Antibody design against a HEAT repeat domain-containing protein from Rosistilla

The antibody covers a mostly helical surface near the C-terminal end of this HEAT repeat protein, where exposed leucines lie among charged side chains. Structures and binding outcomes alike are predictions from modelled interfaces, not measurements.

Target: MPELEEVIDQLWLHNTFAEDPWTVDRAFAAIRDDGEIAIDGLIWALGHKDVGLKLLALRLLREFGEEAKRALQAVEKCLLDGNRLVRIAAGETVRLMQKFADQV

Starting Fv, heavy chain (HC) and light chain (LC): VH: EVQLVESGGGLVQPGGSLRLSCVASGLDFNPYRMSWVRQAPGKGLEWVSAILSLSGDTYYSDSVKGRFTISRDSSMNTLYLQMDSLRVEDTAVYFCARTDFIYDEDENNLKILEDYWGQGTLVTVSS VL: QSVVTQPPSVSAAPGQKVTISCSGGSFDLNGDSLSWYQQLPGTAPKLLIYDASNRPSGIPDRFSGSKSGTSATLDITGLQTGDEADYYCGTMDFEKARYVFGGGTKLTVL

Co-folded model of the target and the binder:
């Protein structure tokens, strides 16, 4: 719980800068070493109503790559998001995650 | 190319049950939504239920919630609609449909190239 | 019963343009999730337009969609006798994850 709260705090800290590649690098660096707790925080963010937070979470899931493949089902729900940018970002993330999951 | 074939329609009394099946062939593995859509004779389309391919999350219209159950088999090539507590107003042709979501990397856009639809199966609820 | 409204019928001569409207009280004003479907007599529906204005592959550009305020339109130009069909709009209620079709519009080509 404290470790998850720290991940959530980092996501909020970086929320306003999600579009900037340098900000994405800093956000990723802040949670990279938290492993599965980082992934849990990103899945939590996908369920949140804030568009910026969802976009950041989707972007960071792509940075985690194969390590985040268990998030694929949560990302699929974002294909139905009300915000078009979230839907596009979800589509990109699903495509990348499926490459790692090996759909053969 | 995806092909969808529905079956299991027929005549049933009010209060009865039916299970519809939709068999899919020729699948590519995009993320997709499978749906049941019905059309009463001479009437318009009514969305009934949907299921997401990856999460398995299910959604229902208010008119069927609590009475109908959408599901898929473990091989994910057959979609089912279990219809319980049937009413006369459930009389319709039931279509199976699939919407594939395709991310276009070059344009950074989410596309739908085509919905896939079956030809429907008739359910008649009558005394 | 649909909460999304379409005119019950429209007609025009071959070669002309027709506009079919779609509106509703629960229609998402800021959403772009609206689709249009064509249903030829005795057949399953076919997707014509998604996200208000996008055509899937294989749909000719004489079919076009747009959204303005609380309504959306499907325009069909260069009408052909083969366009005679029922046309439905459909939209997603993202908060409830439910889909809603309009009541449908019968197009007659005279």
């Amino acid at each position: 719980m404290p470790e998850l709260e720290e991940v959530i705090d980092q996501l909020w800290l970086h929320n306003t800068f999600a579009e900037d590649p340098w900000t994405v690098d800093r956000a990723f660096a802040a949670i990279r070493d938290d492993g599965e707790i980082a992934i849990d925080g990103l899945i939590w963010a996908l369920g949140h109503k804030d568009v910026g937070l969802k976009l950041l979470a989707l972007r960071l899931l792509r940075e985690f790559g194969e390590e985040a493949k268990r998030a694929l089902q949560a990302v699929e729900k974002c294909l139905l998001d009300g915000n078009r940018l979230v839907r596009i970002a979800a589509g990109e993330t699903v495509r990348l995650m499926q490459k790692f999951a090996d759909q053969v | 190319e995806v092909q969808l074939v529905e079956s299991g329609g027929g005549l049933v009394q009010p209060g009865g049950s039916l299970r519809l099946s939709c068999v899919a062939s020729g699948l590519d593995f995009n993320p997709y939504r499978m749906s049941w859509v019905r059309q009463a004779p001479g009437k318009g389309l009514e969305w009934v239920s949907a299921i997401l391919s990856l999460s398995g999350d299910t959604y229902y219209s208010d008119s069927v919630k609590g009475r109908f159950t959408i599901s898929r088999d473990s091989s994910m090539n057959t979609l089912y609609l279990q219809m319980d507590s049937l009413r006369v107003e459930d009389t319709a042709v039931y279509f199976c449909a699939r919407t594939d979501f395709i991310y276009d990397e070059d344009e950074n856009n989410l596309k739908i190239l085509e919905d896939y639809w079956g030809q429907g199966t008739l359910v008649t609820v009558s005394s | 019963q649909s909460v999304v409204t379409q005119p019950p019928s429209v007609s025009a001569a071959p070669g002309q343009k027709v506009t079919i409207s779609c509106s509703g009280g629960s229609f998402d004003l800021n959403g772009d999730s609206l689709s249009w479907y064509q249903q030829l007599p005795g057949t399953a529906p076919k997707l014509l337009i998604y996200d208000a204005s996008n055509r899937p592959s294989g749909i000719p550009d004489r079919f076009s969609g747009s959204k303005s305020g609380t309504s959306a339109t499907l325009d069909i130009t260069g009408l052909q006798t083969g366009d005679e069909a029922d046309y439905y709009c459909g939209t997603m209620d993202f908060e409830k994850a439910r889909y809603v079709f309009g009541g449908g519009t019968k197009l007659t080509v005279l």

Numbering is sequential along each chain. Antibody residues carry HC or LC; all others belong to the target. Each variant is built on and compared with the current lead, initially the starting design.

The first variant combines HC S55R and HC F101L. The serine, in CDR-H2, hydrogen-bonds to E76 and rests against Q73 and K77; the phenylalanine, in CDR-H3, contacts L79. Predicted binding is far weaker, with no reliable pose. Arginine may crowd the site and repel K77, though the smaller leucine could also contribute.

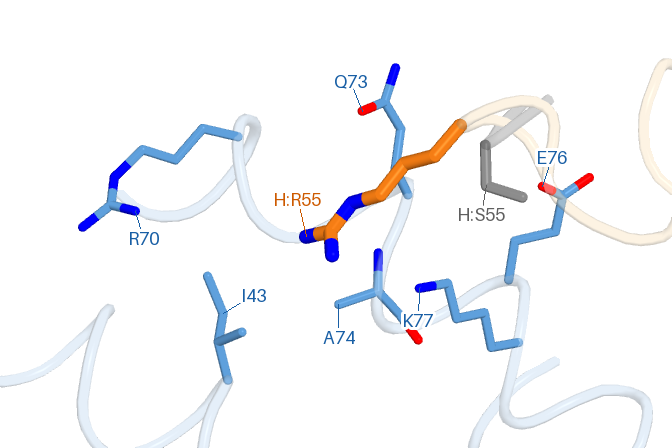
HC S55R overlaid on the lead's pose near Q73, E76 and K77, with the old side chain gray, the new orange and target residues blue. These views use one predicted model apiece and draw its polar contacts as dashes; only those that persist from model to model count as bonds in the text.

HC S55Q replaces the same serine, alongside LC M92I at a CDR-L3 contact with L80. The pair ranks far worse, and its placement is uncertain. Glutamine is polar but perhaps too long to reproduce serine's bond to E76.

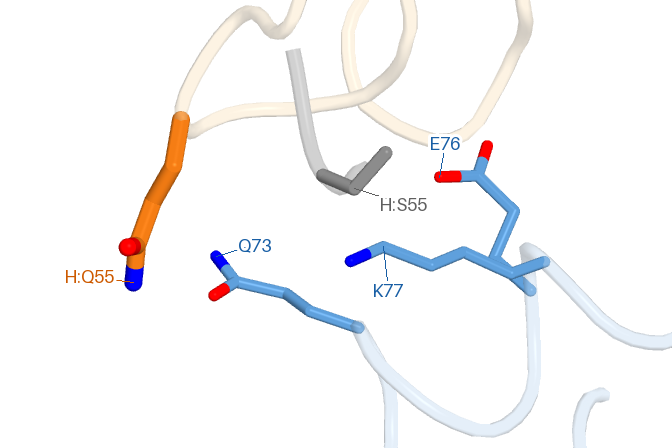
HC S55Q overlaid on the lead's pose beside Q73, E76 and K77.

HC L52R changes a leucine lying against E76, K77 and L80, while LC F94L changes a ring touching L80 and R87. A large predicted loss follows, without a dependable model. Both mutations plausibly strip hydrophobic cover from L80.

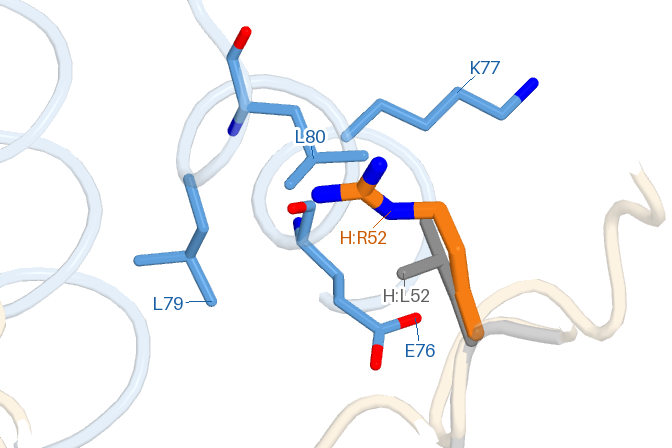
HC L52R overlaid on the lead's pose among E76, K77, L79 and L80.

LC F94I revisits that ring, together with HC Y103R, whose tyrosine meets R95. This variant is predicted to bind far more weakly and has no settled pose. Arginine would face a like charge, and isoleucine lacks phenylalanine's flat surface.

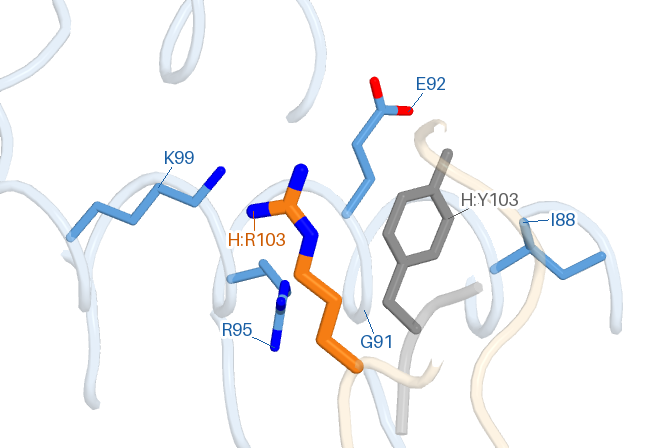
HC Y103R overlaid on the lead's pose near E92 and R95.

HC P31S alters a CDR-H1 proline with no consistent contact yet, and HC D57V replaces the salt-bridge partner of K77. The result ranks far worse. No trustworthy complex emerges, but valine cannot pair with lysine, and serine may loosen the loop.

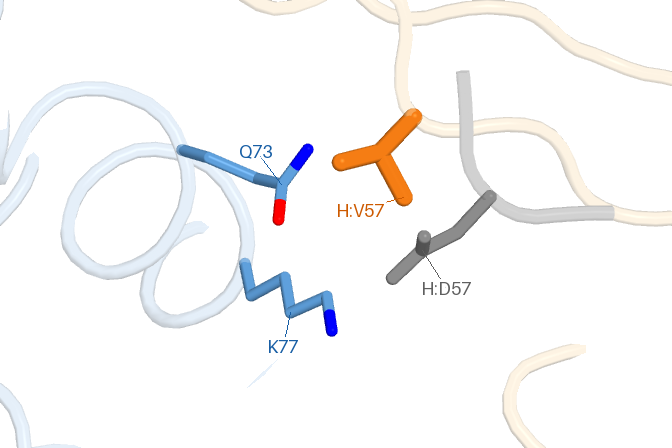
HC D57V with Q73 and K77.

Next come HC D28T, at a position without steady contact, and HC N109T, at one grazing I88. They are predicted to improve binding and enter the current lead. HC T109 hydrogen-bonds to R84, HC T28 remains uninvolved, and HC E105 gains a salt bridge with R95. These polar contacts may explain the gain, though neither mutation is tested alone.

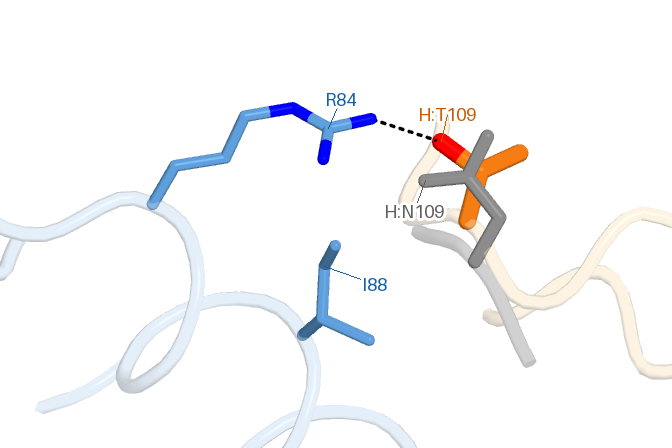
HC N109T with R84 and I88.

HC E105Q neutralizes that glutamate, while HC P31V replaces a proline now touching L79 and V94. Predicted binding is weaker. Glutamine still lies against R95 but loses the salt bridge, and valine trades L79 for E76. Either loss could be responsible.

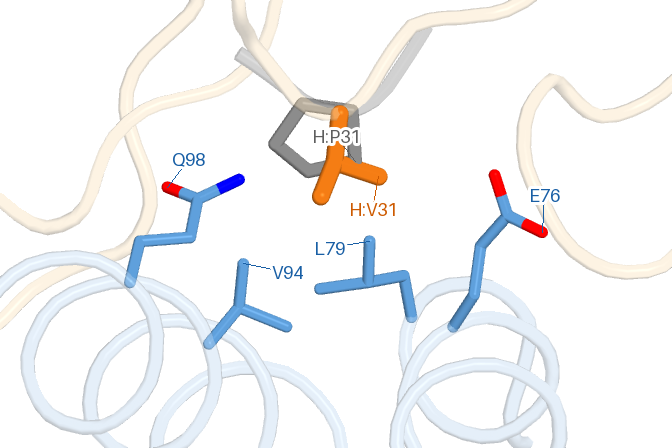
HC P31V with E76, L79, V94 and Q98.

HC S53Y changes another serine hydrogen-bonded to E76, and HC N108L an asparagine that brushes I88. Together they bring a large predicted loss and an unresolved pose. Tyrosine is probably too bulky for serine's close approach to the carboxylate.

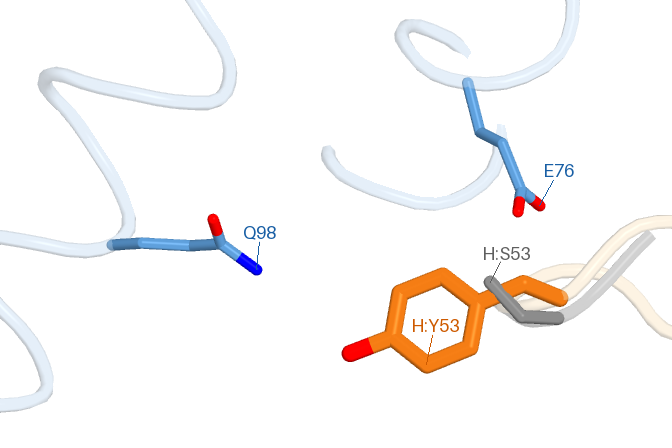
HC S53Y overlaid on the lead's pose near E76 and Q98.

HC S55G removes a hydroxyl bonded to E76, and LC N30F enlarges a residue at the fringe of R84. The variant ranks far worse and cannot be placed reliably. The missing hydroxyl is a plausible cause, although the added ring may interfere too.

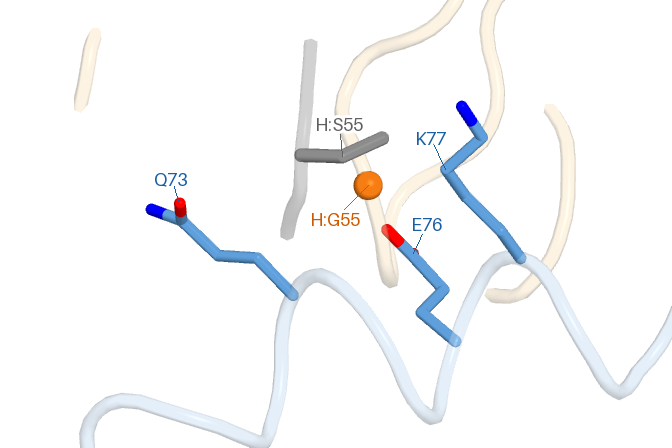
HC S55G overlaid on the lead's pose beside Q73, E76 and K77.

HC D57K reverses the charge facing K77, and HC F101Y adds a hydroxyl to the ring on L79. They are predicted to impair binding severely, leaving no convincing pose. Lysine would repel K77, and tyrosine may bring polarity into a hydrophobic contact.

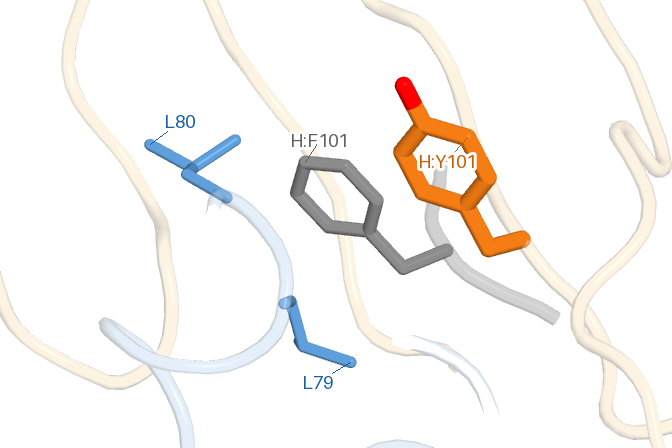
HC F101Y overlaid on the lead's pose near L79 and L80.

LC S33D and LC N54K change CDR-L1 and CDR-L2 positions that lack consistent target contact. The pair ranks better and is carried forward. Neither new residue engages the target steadily, and LC D32 loses its salt bridge with R87, so the contacts do not explain the gain.

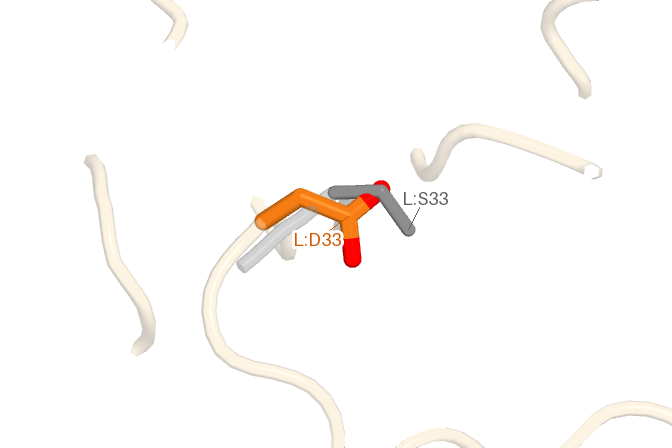
LC S33D, with no target residue close enough to draw.

HC S55G again removes the hydroxyl facing E76, now with HC Y59F at a contact with L80. Predicted binding is far weaker. Phenylalanine retains L80, but glycine keeps only the backbone bond to E76. The HC L54 bond to Q73, the HC D57 salt bridge and the HC F101 contact with L79 also vanish, despite new contacts at D81, G82 and Q98. With arginine and glutamine variants also faring poorly, serine's small size and hydroxyl probably both matter.

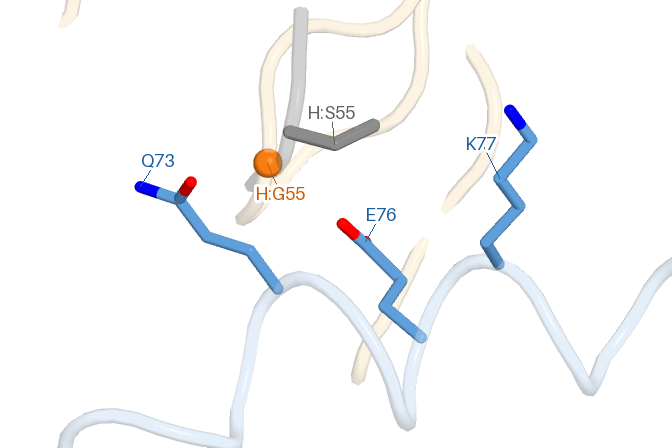
HC S55G with Q73, E76 and K77.

HC N30V changes a residue skimming Q98, and HC L52W enlarges the leucine against E76, K77 and L80. The outcome is a large predicted loss with no credible pose. Like arginine earlier, tryptophan may overfill a space suited to leucine.

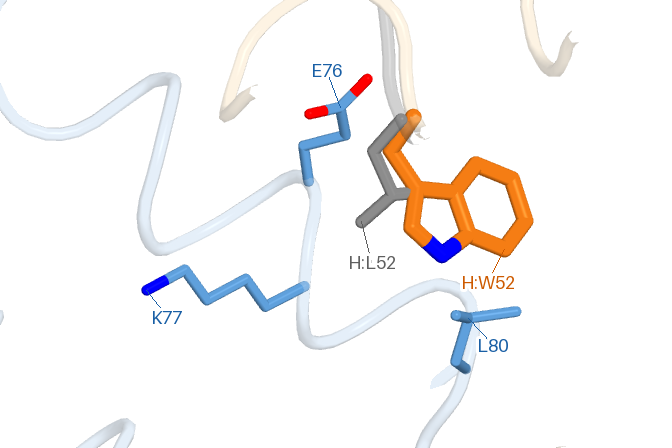
HC L52W overlaid on the lead's pose among E76, K77 and L80.

HC L113P and LC D33E both alter residues without steady target contact. Predicted binding is essentially unchanged, and the current lead stays. The longer glutamate forms salt bridges with R84 and R87, while proline remains uninvolved and HC Y103 loses its packing against R95. These effects may cancel.

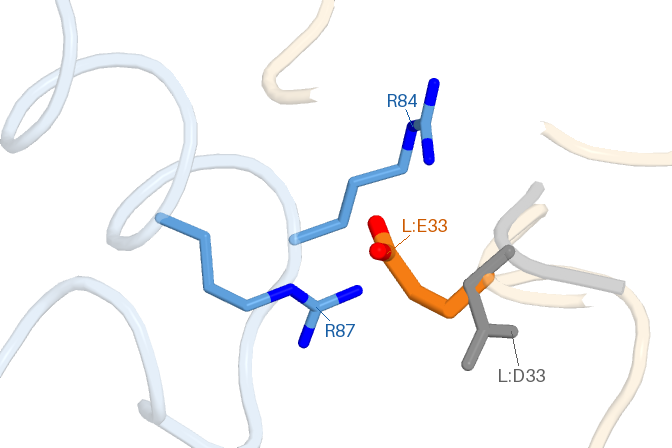
LC D33E with R84 and R87.

HC P31I replaces the proline on L79 and V94. It comes with HC Y103F, whose tyrosine now spans I88, G91, E92 and R95 and hydrogen-bonds to R95 through the backbone. The variant is predicted to bind far more weakly. Isoleucine trades L79 for L72, and phenylalanine loses I88 and the hydrogen bond. HC F101 also leaves L80 and HC L110 leaves R87, suggesting that CDR-H3 sits less well.

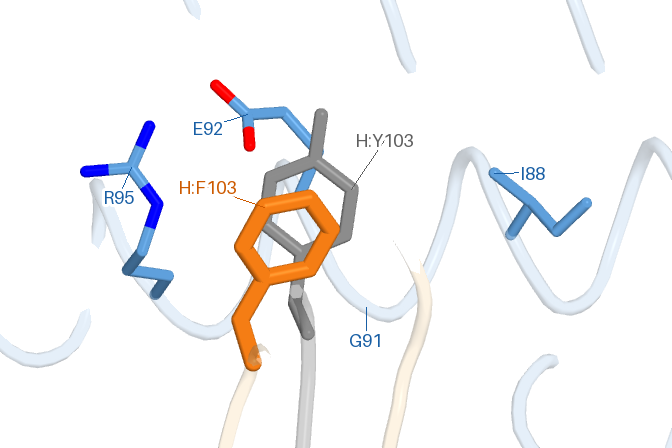
HC Y103F with I88, G91, E92 and R95.

HC F29S shrinks a ring resting on target D102, and HC E114I replaces a glutamate with no regular contact. The predicted gain puts both into the current lead. Serine only grazes Q98 and isoleucine has no steady partner, but HC P31 gains E76, while HC R33 and LC A97 reach L80. The benefit is probably indirect, through closer seating of the loops.

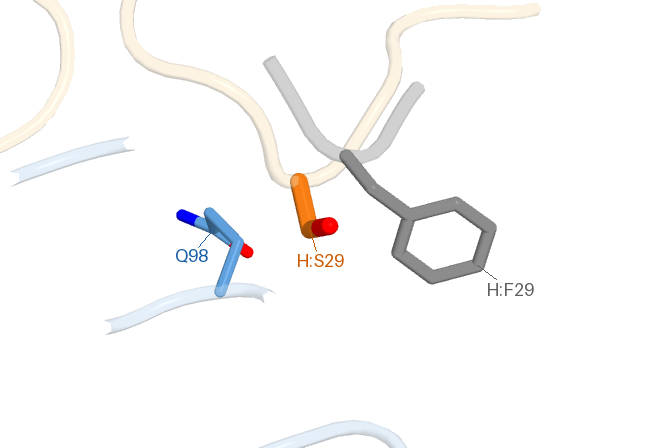
HC F29S near Q98, with the old binder overlaid on the new pose.

HC D115E lengthens a residue without steady contact, and LC M92W enlarges one now barely reaching L80. This pair ranks worse. Glutamate stays uninvolved; tryptophan packs against L80, HC Y103 regains I88 and LC D32 regains R87. However, the HC P31, HC R33 and LC A97 contacts just acquired disappear, so the large ring may displace its neighbors.

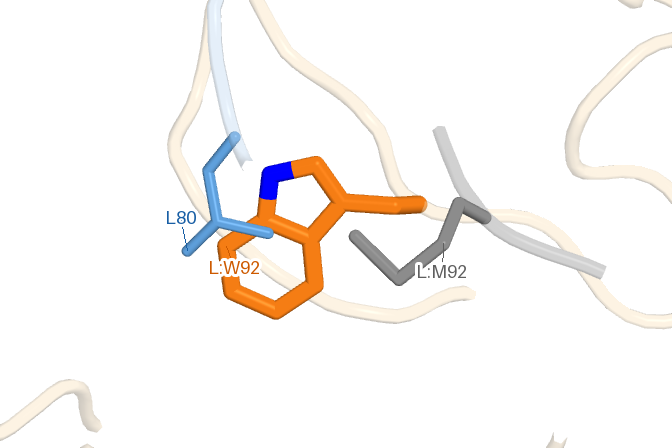
LC M92W with L80.

The best design carries HC D28T, F29S, N109T and E114I, with LC S33D and N54K. It ranks far better than the start and has a confidently modelled interface.

Final design: VH: EVQLVESGGGLVQPGGSLRLSCVASGLTSNPYRMSWVRQAPGKGLEWVSAILSLSGDTYYSDSVKGRFTISRDSSMNTLYLQMDSLRVEDTAVYFCARTDFIYDEDENTLKILIDYWGQGTLVTVSS VL: QSVVTQPPSVSAAPGQKVTISCSGGSFDLNGDDLSWYQQLPGTAPKLLIYDASKRPSGIPDRFSGSKSGTSATLDITGLQTGDEADYYCGTMDFEKARYVFGGGTKLTVL

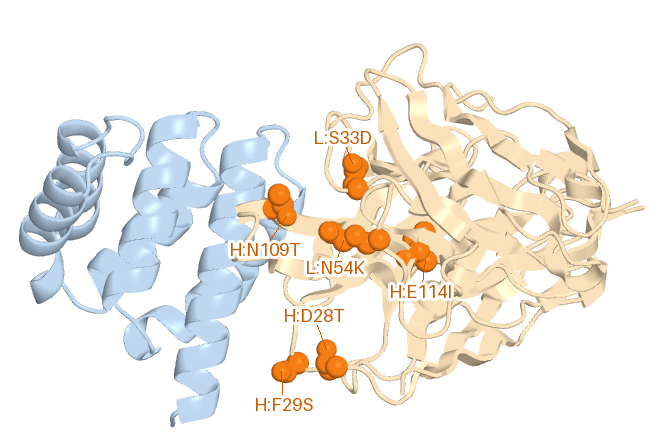
The final complex, with the target pale blue, the antibody pale orange and changed side chains as orange spheres.

The predictions favor a closely fitted CDR-H2: small hydroxyl side chains at HC S53 and HC S55 for E76, medium hydrophobes at HC L52 and HC L54, and an acid at HC D57 for K77. Around L79 and L80 they favor HC P31 and the aromatic rings of HC F101, HC Y59 and LC F94, supported by HC L110, HC R33 and LC A97. R95 is met by the HC Y103 ring and the HC E105 acid, and R84 by LC D32.

Since mutations come in pairs, these individual preferences remain inferences. The predictions discourage extra bulk in CDR-H2 or at LC M92, positive charge facing K77 or R95, and loss of the hydroxyls at E76. The predicted gains come from changing peripheral positions while preserving this core, and an added salt bridge does not guarantee one.